# Nanobody variants against immunity protein Imm1

The target is immunity protein Imm1 from Amycolatopsis mediterranei.

Target sequence: MVALDIWYRQAGPDNTHPEGATTTVDTVDELNNFIDEVLDETEGYAVPPMIQVAVSGDYNAPVLDVGLGPEYGFIQCLSADGGWSLGDAKCTGHVTYDYMAHAREIPANAEIPLEQVRVAMEQFLTTGTKPKAISWQQPADA

Starting nanobody, numbered sequentially along the chain: QVQLVESGGGLVQAEGSLRLSCLVSGDSFIGSPVGWYRQAPGKQREFVARIFNSYAIHYADSVRGRFTISKDNSKKTLYLQMGSLQPEDTAVYYCRLDGKKAYWGQGTQVTVSS

Computed backbone of the complex, before any changes:
């Protein structure tokens, strides 16, 4: 029911100006095709990418940070009702995702199966609100 | 902790220009959406502009074409170049960073005289 503005372009070793403007998707097929493109372009990378997602034209809606690994990813909601996705609560430590050639450390217990990331993102596209299809934890304090 | 300090506000005549700065201290600047909001007397705080990176920038319709948002990651500084200012732009301008939570600066006053 909304459109999503997504910034993707993963900086490579010699790319200081990420390719492409914000990609806008407004259908589930477009969203999933975008996710598939990111996964394909980053296949075999040691550090999986992160994208940022906003509701097009709604500047009070949540912004999501979304990790896209081949088996796992994560979601962090960056609004007042924010939080990390909750995966295996027994996992400790941190994992690294790549945002524009900058390391982004996330709690290891925030990683969820990639298919749950897809379901949550589809729900975000549908509602423009924090996805309810996954479990959420509170972010660790800085 | 994250702290935001705005500067560059002041009194300017209509059609004038100002450049606002927001210095971000702490460790969340790169990768965090950062933006400007403003609040005129008796009104709710409203969105002005937000930047994710050089290619992902959003503006309120009321400022599009007149204001330019940018940031310098090495200086951890967010900028707002305001041109063609009108009395309706008079407000306290706030810097916001969306990190582990929403962080706000104290604001800087912009007053545009007719």
């Amino acid at each position: 029911m909304v459109a999503l503005d997504i910034w993707y372009r993963q900086a490579g070793p010699d790319n200081t100006h990420p390719e492409g403007a914000t990609t806008t998707v407004d259908t589930v097929d477009e969203l999933n095709n975008f996710i598939d493109e990111v996964l394909d372009e980053t296949e075999g990378y040691a550090v999986p990418p992160m994208i940022q997602v906003a509701v097009s034209g709604d500047y009070n809606a949540p912004v999501l940070d979304v990790g896209l690994g081949p088996e796992y990813g994560f979601i962090q909601c960056l609004s007042a009702d924010g939080g990390w996705s909750l995966g295996d609560a027994k996992c400790t430590g941190h994992v690294t995702y790549d945002y524009m050639a900058h390391a982004r450390e996330i709690p290891a217990n925030a990683e969820i199966p990639l298919e749950q990331v897809r379901v949550a993102m589809e729900q975000f596209l549908t509602t423009g609100t924090k996805p309810k299809a996954i479990s959420w934890q509170q972010p660790a304090d800085a | 902790q994250v702290q935001l300090v705005e500067s560059g506000g002041g009194l300017v005549q209509a059609e004038g220009s100002l450049r606002l700065s927001c210095l971000v201290s702490g460790d969340s600047f790169i990768g965090s959406p950062v933006g400007w909001y403003r609040q005129a007397p008796g009104k709710q705080r409203e969105f002005v502009a937000r930047i994710f990176n050089s290619y992902a920038i959003h503006y309120a319709d009321s400022v599009r074409g007149r204001f330019t948002i940018s940031k310098d990651n090495s200086k951890k500084t967010l900028y707002l170049q305001m041109g063609s200012l009108q009395p309706e732009d008079t407000a306290v301008y706030y810097c916001r960073l969306d990190g582990k939570k929403a962080y706000w600066g104290q604001g800087t006053q912009v007053t545009v005289s007719s």

All structures and effects on binding here are computed predictions, not measurements.

## CDR1 and the middle of CDR3

Grafting P33N onto the starting design, the first baseline, is predicted to loosen its grip on the target. The CDR1 proline packs against target L78, whereas with asparagine the complex has no reliable pose. A polar amide is probably a poor partner for leucine, and the loop also gives up proline's rigidity.

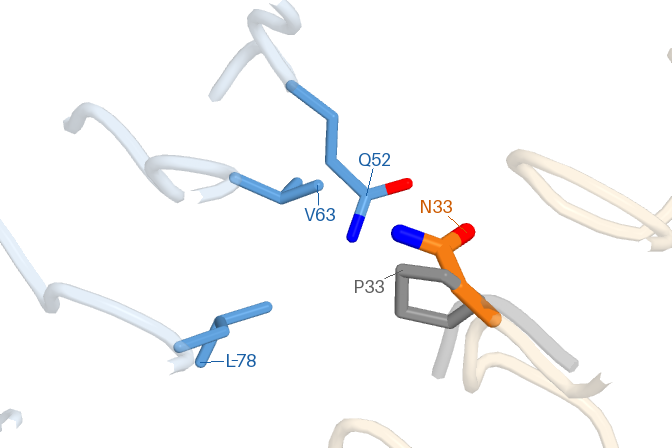
P33N beside target Q52, V63 and L78, with the old side chain gray, the new one orange and target residues blue. Only one of the repeated predictions is pictured each time, with dashes for its possible hydrogen bonds; the description keeps to bonds found in a majority of the models.

Modeling suggests that, upon I30T+K100R, the binder loses affinity. In the baseline, I30 of CDR1 rests on target H102, while K100 of CDR3 only grazes target Q76 and A140. The variant cannot be placed with confidence. Threonine offers less nonpolar surface than isoleucine, but either change could be responsible.

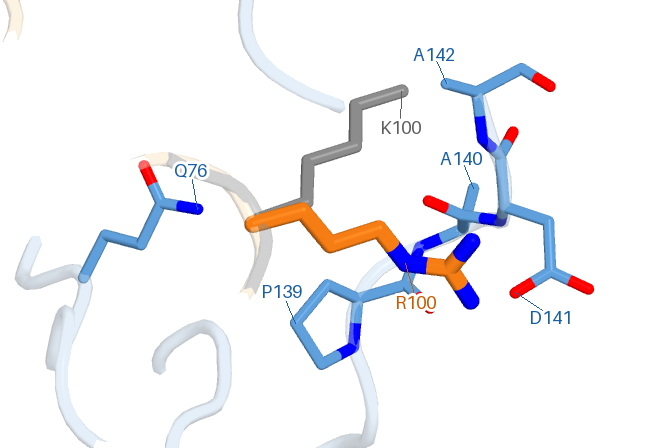
K100R, overlaid on the baseline pose, near target Q76, A140 and D141.

My guess from the prediction is that P33L+G99D weakens binding. Binder P33 lies against target L78, and G99 of CDR3 brushes target Q76 and L78; after the changes, no dependable pose emerges. Leucine keeps position 33 nonpolar but alters its shape, while aspartate puts a charge near a hydrophobic residue. Their effects cannot be separated.

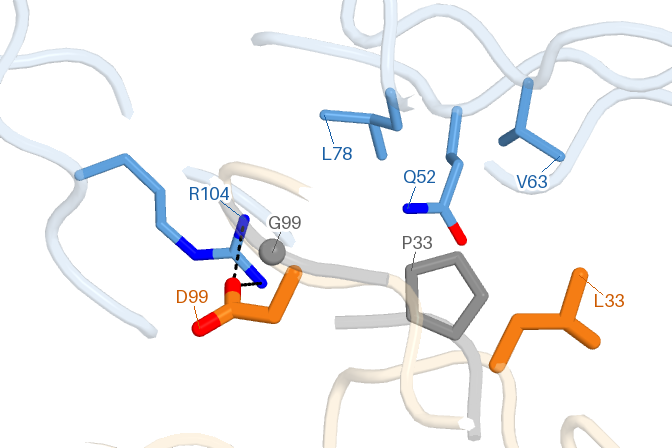
P33L+G99D with target Q52, V63, L78 and R104.

## CDR2 and the CDR3 loop

The A56D variant is predicted to leave the binder less able to bind the target. This CDR2 alanine sits against target W7, and the aspartate version finds no convincing placement. A small methyl group suits the tryptophan ring, whereas a carboxylate there would probably shed water without gaining a partner.

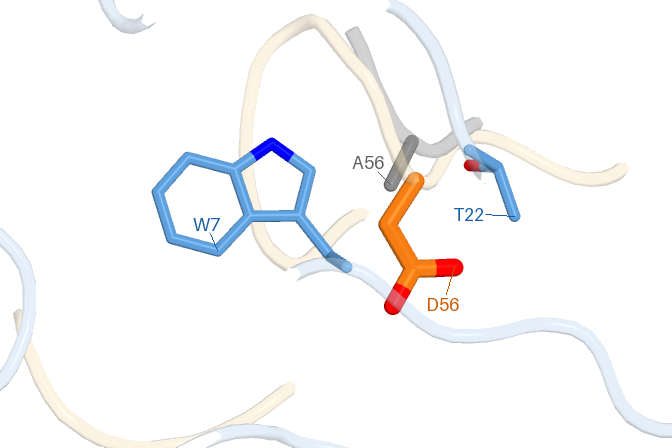
A56D, overlaid on the baseline pose, beside target W7 and T22.

K100Q predicted binding outlook: likely neutral. The binder's lysine skims target Q76 and A140, and glutamine is similarly loose against target Q76, C77 and G82 through W84. Neither forms a firm interaction, so the positive charge appears dispensable. The baseline stays as it is.

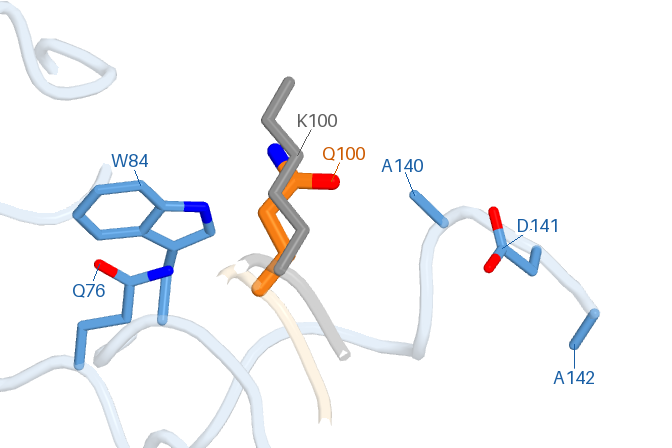
K100Q near target Q76, W84 and A140.

Introducing Y55D into the baseline loosens its modelled grip. The CDR2 tyrosine packs on P18 in a target loop, and without it the pose becomes uncertain. Aromatic rings stack well against proline, and a short, charged aspartate presumably cannot supply that surface.

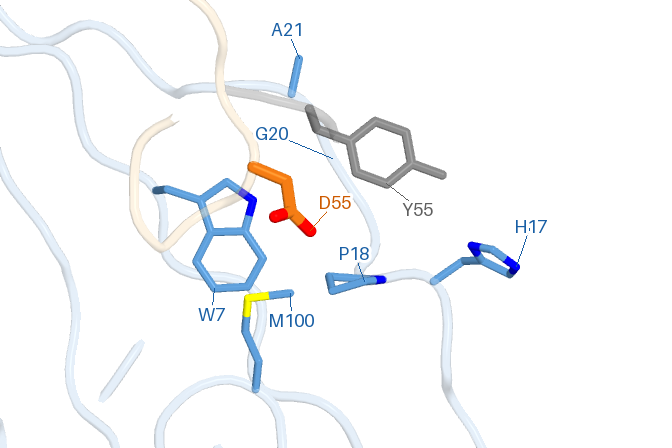
Y55D, overlaid on the baseline pose, near target W7, P18 and G20.

## The flanks of CDR3 and the center of CDR2

Modeling suggests that, upon A102R, the binder gains a great deal of affinity. Alanine at this end of CDR3 has no lasting contact with the target. Arginine hydrogen-bonds to the backbone of target N60 and packs against target A80, apparently because it combines a long reach with a tip that donates hydrogen bonds. Elsewhere, binder P33 picks up target V63 and binder Y55 picks up target A11 and G20, hinting that the whole interface seats better. A102R enters the baseline.

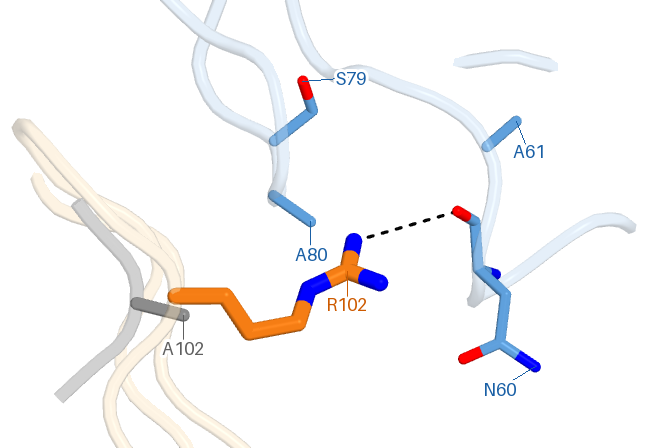
A102R with target N60, A61, S79 and A80.

Going by the model, my guess is that N53H+Y55R weakens binding severely. In the baseline CDR2, N53 lies against target M100, and Y55 against target A11, E19 and G20. The variant has no trustworthy pose. Arginine might seem a match for target E19, but it replaces a broad ring, while histidine adds bulk at position 53. The loss cannot be assigned to either alone.

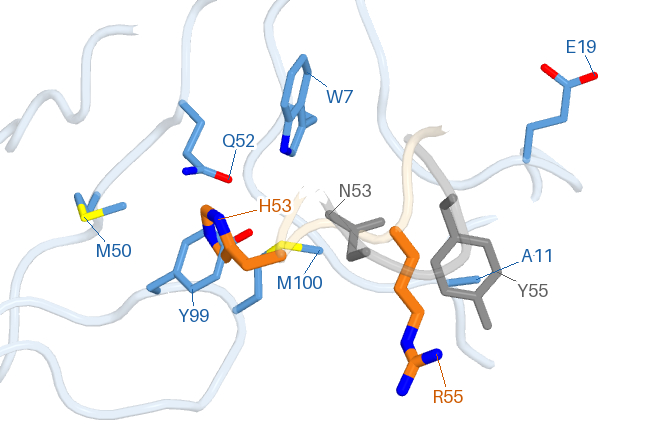
N53H+Y55R, overlaid on the baseline pose, with target A11, E19, Q52 and M100.

The Y55A variant is expected to leave the binder far less able to bind. Alanine removes the ring that covers target A11, E19 and G20, and the model no longer settles on a pose. Since no charge is introduced, the missing tyrosine side chain itself is the likely problem, which also fits the aspartate and arginine variants.

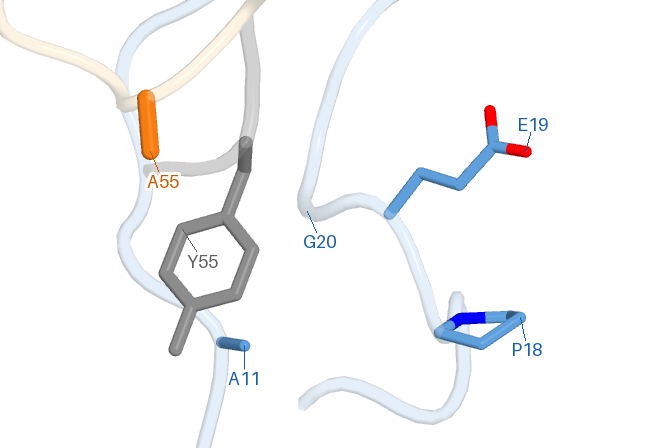
Y55A, overlaid on the baseline pose, near target A11, P18, E19 and G20.

R96L predicted binding outlook: likely strongly negative. At the start of CDR3, R96 hydrogen-bonds to target N60 and to the backbone of target Y59. Leucine's side chain cannot do this and keeps no stable contact. Binder R102 also loses its bond to the target N60 backbone, and new packing of binder R50 on target Y59 does not compensate. The two CDR3 arginines seem to hold this target loop together.

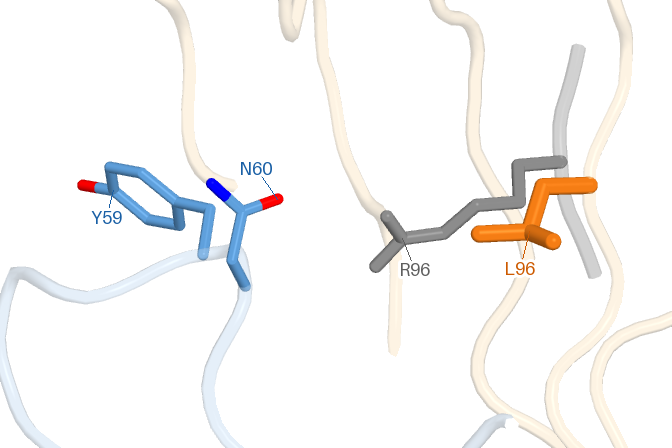
R96L beside target Y59 and N60.

Grafting F52I onto the baseline is predicted to improve its grip. Both side chains at this CDR2 position pack on W7 and V63 in the target's strands, so the partners alone do not explain the gain. The smaller, branched isoleucine may let its neighbors settle closer: binder N53 gains a hydrogen bond to target Q52, and binder R50 packs on target Y59, although binder I30 leaves target H102. F52I is carried forward.

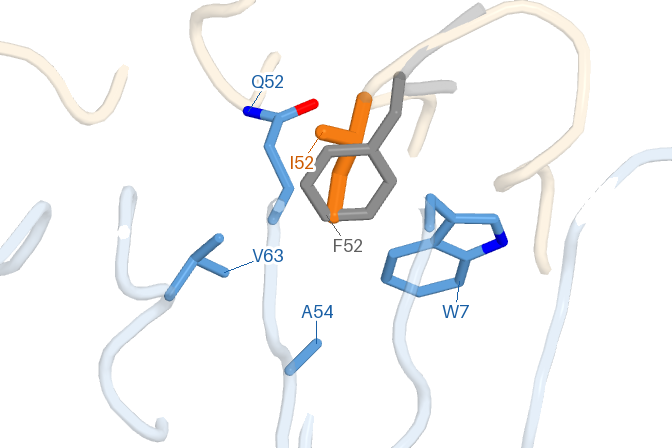
F52I among target W7, Q52, A54 and V63.

## The CDR3 tip and the residues around it

Modeling suggests that, upon G99N+K100N, the binder gains affinity. Previously, binder G99 only brushes target C77, L78 and S79, and binder K100 grazes target G82. Now N99 forms a backbone-to-backbone hydrogen bond with target S79. N100 forms one with target G82, hydrogen-bonds to target Q76 and packs on target G83, while binder D98 gains packing on target S79. Asparagine is comfortable in turns and may shape CDR3 so that its backbone meets the target's. Neither change is tested alone, and both join the baseline.

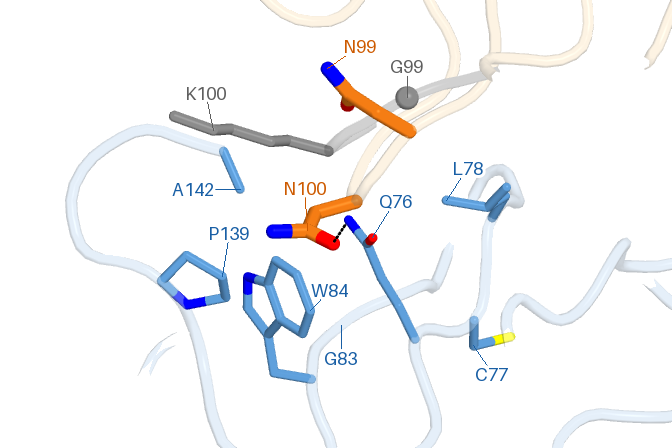
G99N+K100N with target Q76, C77, L78, G83 and W84.

My reading of the prediction is that K101R leaves binding about unchanged. This CDR3 lysine makes only glancing contact with target S79 and A80. Arginine also approaches the target's tail, A140 through A142, but just as lightly, and no salt bridge to target D141 appears. The baseline keeps lysine.

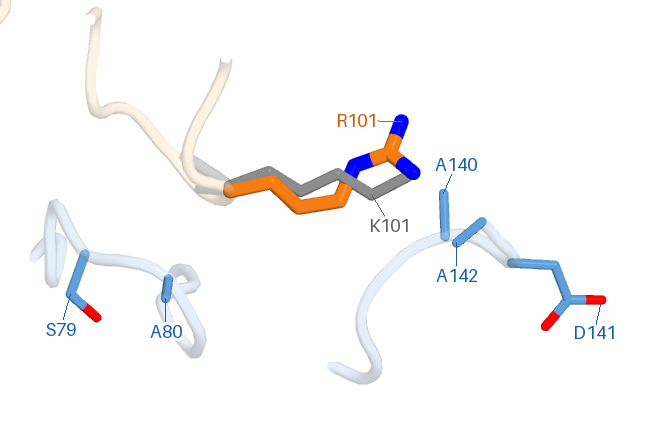
K101R near target S79, A80 and D141.

The G31T+R102E variant is predicted to leave the binder much less able to bind. In CDR1, threonine preserves glycine's backbone hydrogen bond to target Q52 and adds packing on target H102. In CDR3, glutamate packs on target S79 and A80 but lacks arginine's bond to the target N60 backbone. Binder N99 gains a backbone bond with target L78, yet binder I52 loses target V63, and the hydrogen bonds from binder N53 to target Q52 and from binder R96 to target Y59 disappear. Replacing a donor with an acceptor at 102 is a plausible cause, though G31T may contribute.

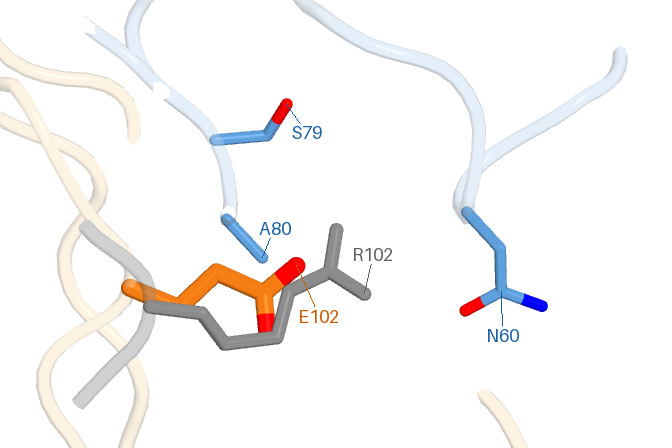
R102E beside target N60, S79 and A80.

R96Q predicted binding outlook: likely negative. Glutamine can donate hydrogen bonds, but it keeps neither of arginine's bonds to target Y59 and N60, nor any other steady contact. Binder R50 gains a bond to the target Y59 backbone, while binder Y37 loses its own. Binder H58 leaves target W7, and binder R102 again loses the target N60 backbone. Taken with leucine, this suggests that position 96 needs arginine's reach or charged tip, beyond mere polarity.

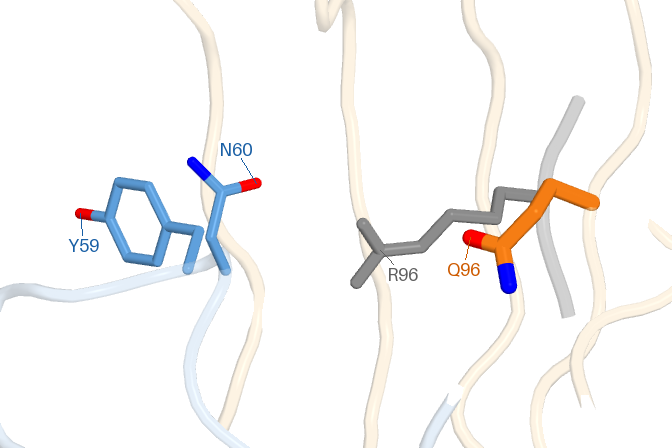
R96Q beside target Y59 and N60.

Adding R50K+D98A to the baseline sharply loosens its predicted grip. R50 of CDR2 packs on target Y59, and D98 of CDR3 on target L78 and S79; with both replaced, no credible pose remains. Lysine lacks the flat guanidinium group that can lie against an aromatic ring, and alanine removes a carboxylate that may organize CDR3. Either or both could matter.

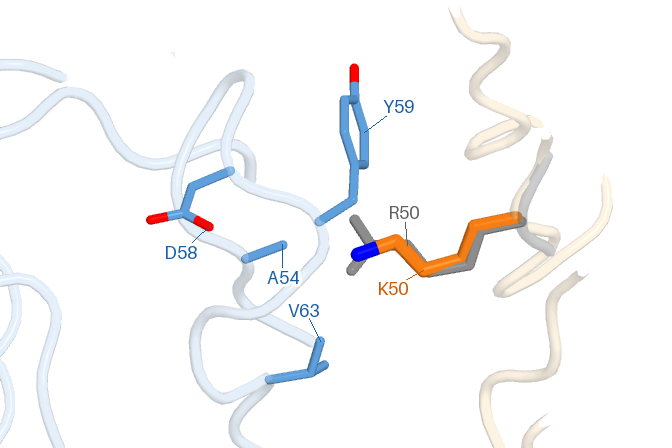
R50K, overlaid on the baseline pose, near target D58, Y59 and V63.

## The whole interface

The best design carries F52I+G99N+K100N+A102R. It is predicted to bind far better than the start, with a confidently modelled interface.

Final sequence: QVQLVESGGGLVQAEGSLRLSCLVSGDSFIGSPVGWYRQAPGKQREFVARIINSYAIHYADSVRGRFTISKDNSKKTLYLQMGSLQPEDTAVYYCRLDNNKRYWGQGTQVTVSS

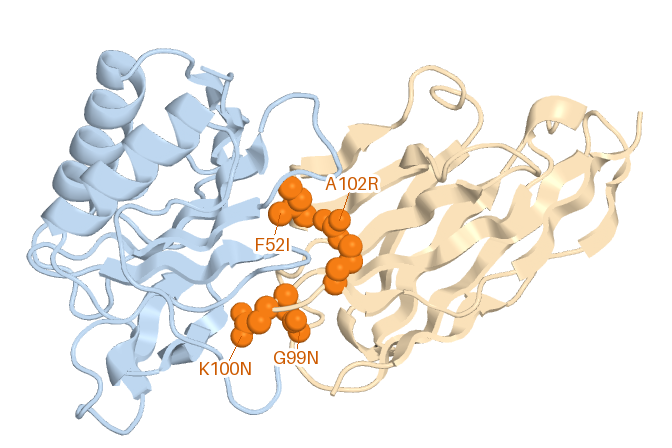
The final complex, with the target pale blue, the binder pale orange and side chains that differ from the start as orange spheres.

The predictions favor long hydrogen-bond donors facing the target's Y59–N60 loop, supplied by arginines at binder positions 96 and 102. Binder Y37, F47, R50 and H58 further enclose target Y59. Against the target's strands, they favor compact nonpolar side chains: binder I52 on W7 and V63, binder P33 on V63 and L78, and binder A56 on W7. Binder N53 and the backbone of binder G31 hydrogen-bond to target Q52.

The target loop around E19 and G20 appears to want a broad ring, as in binder Y55. Along target Q76 to G83, the models prefer the asparagine pair at binder 99 and 100, which bonds largely through its backbone, with D98 alongside. Binder position 101 accepts lysine or arginine.

The predictions argue against asparagine at binder 33, aspartate at 55 or 56, trimming Y55 and replacing R96. Giving up R102, R50 or D98 also looks risky, although each is replaced only alongside another change.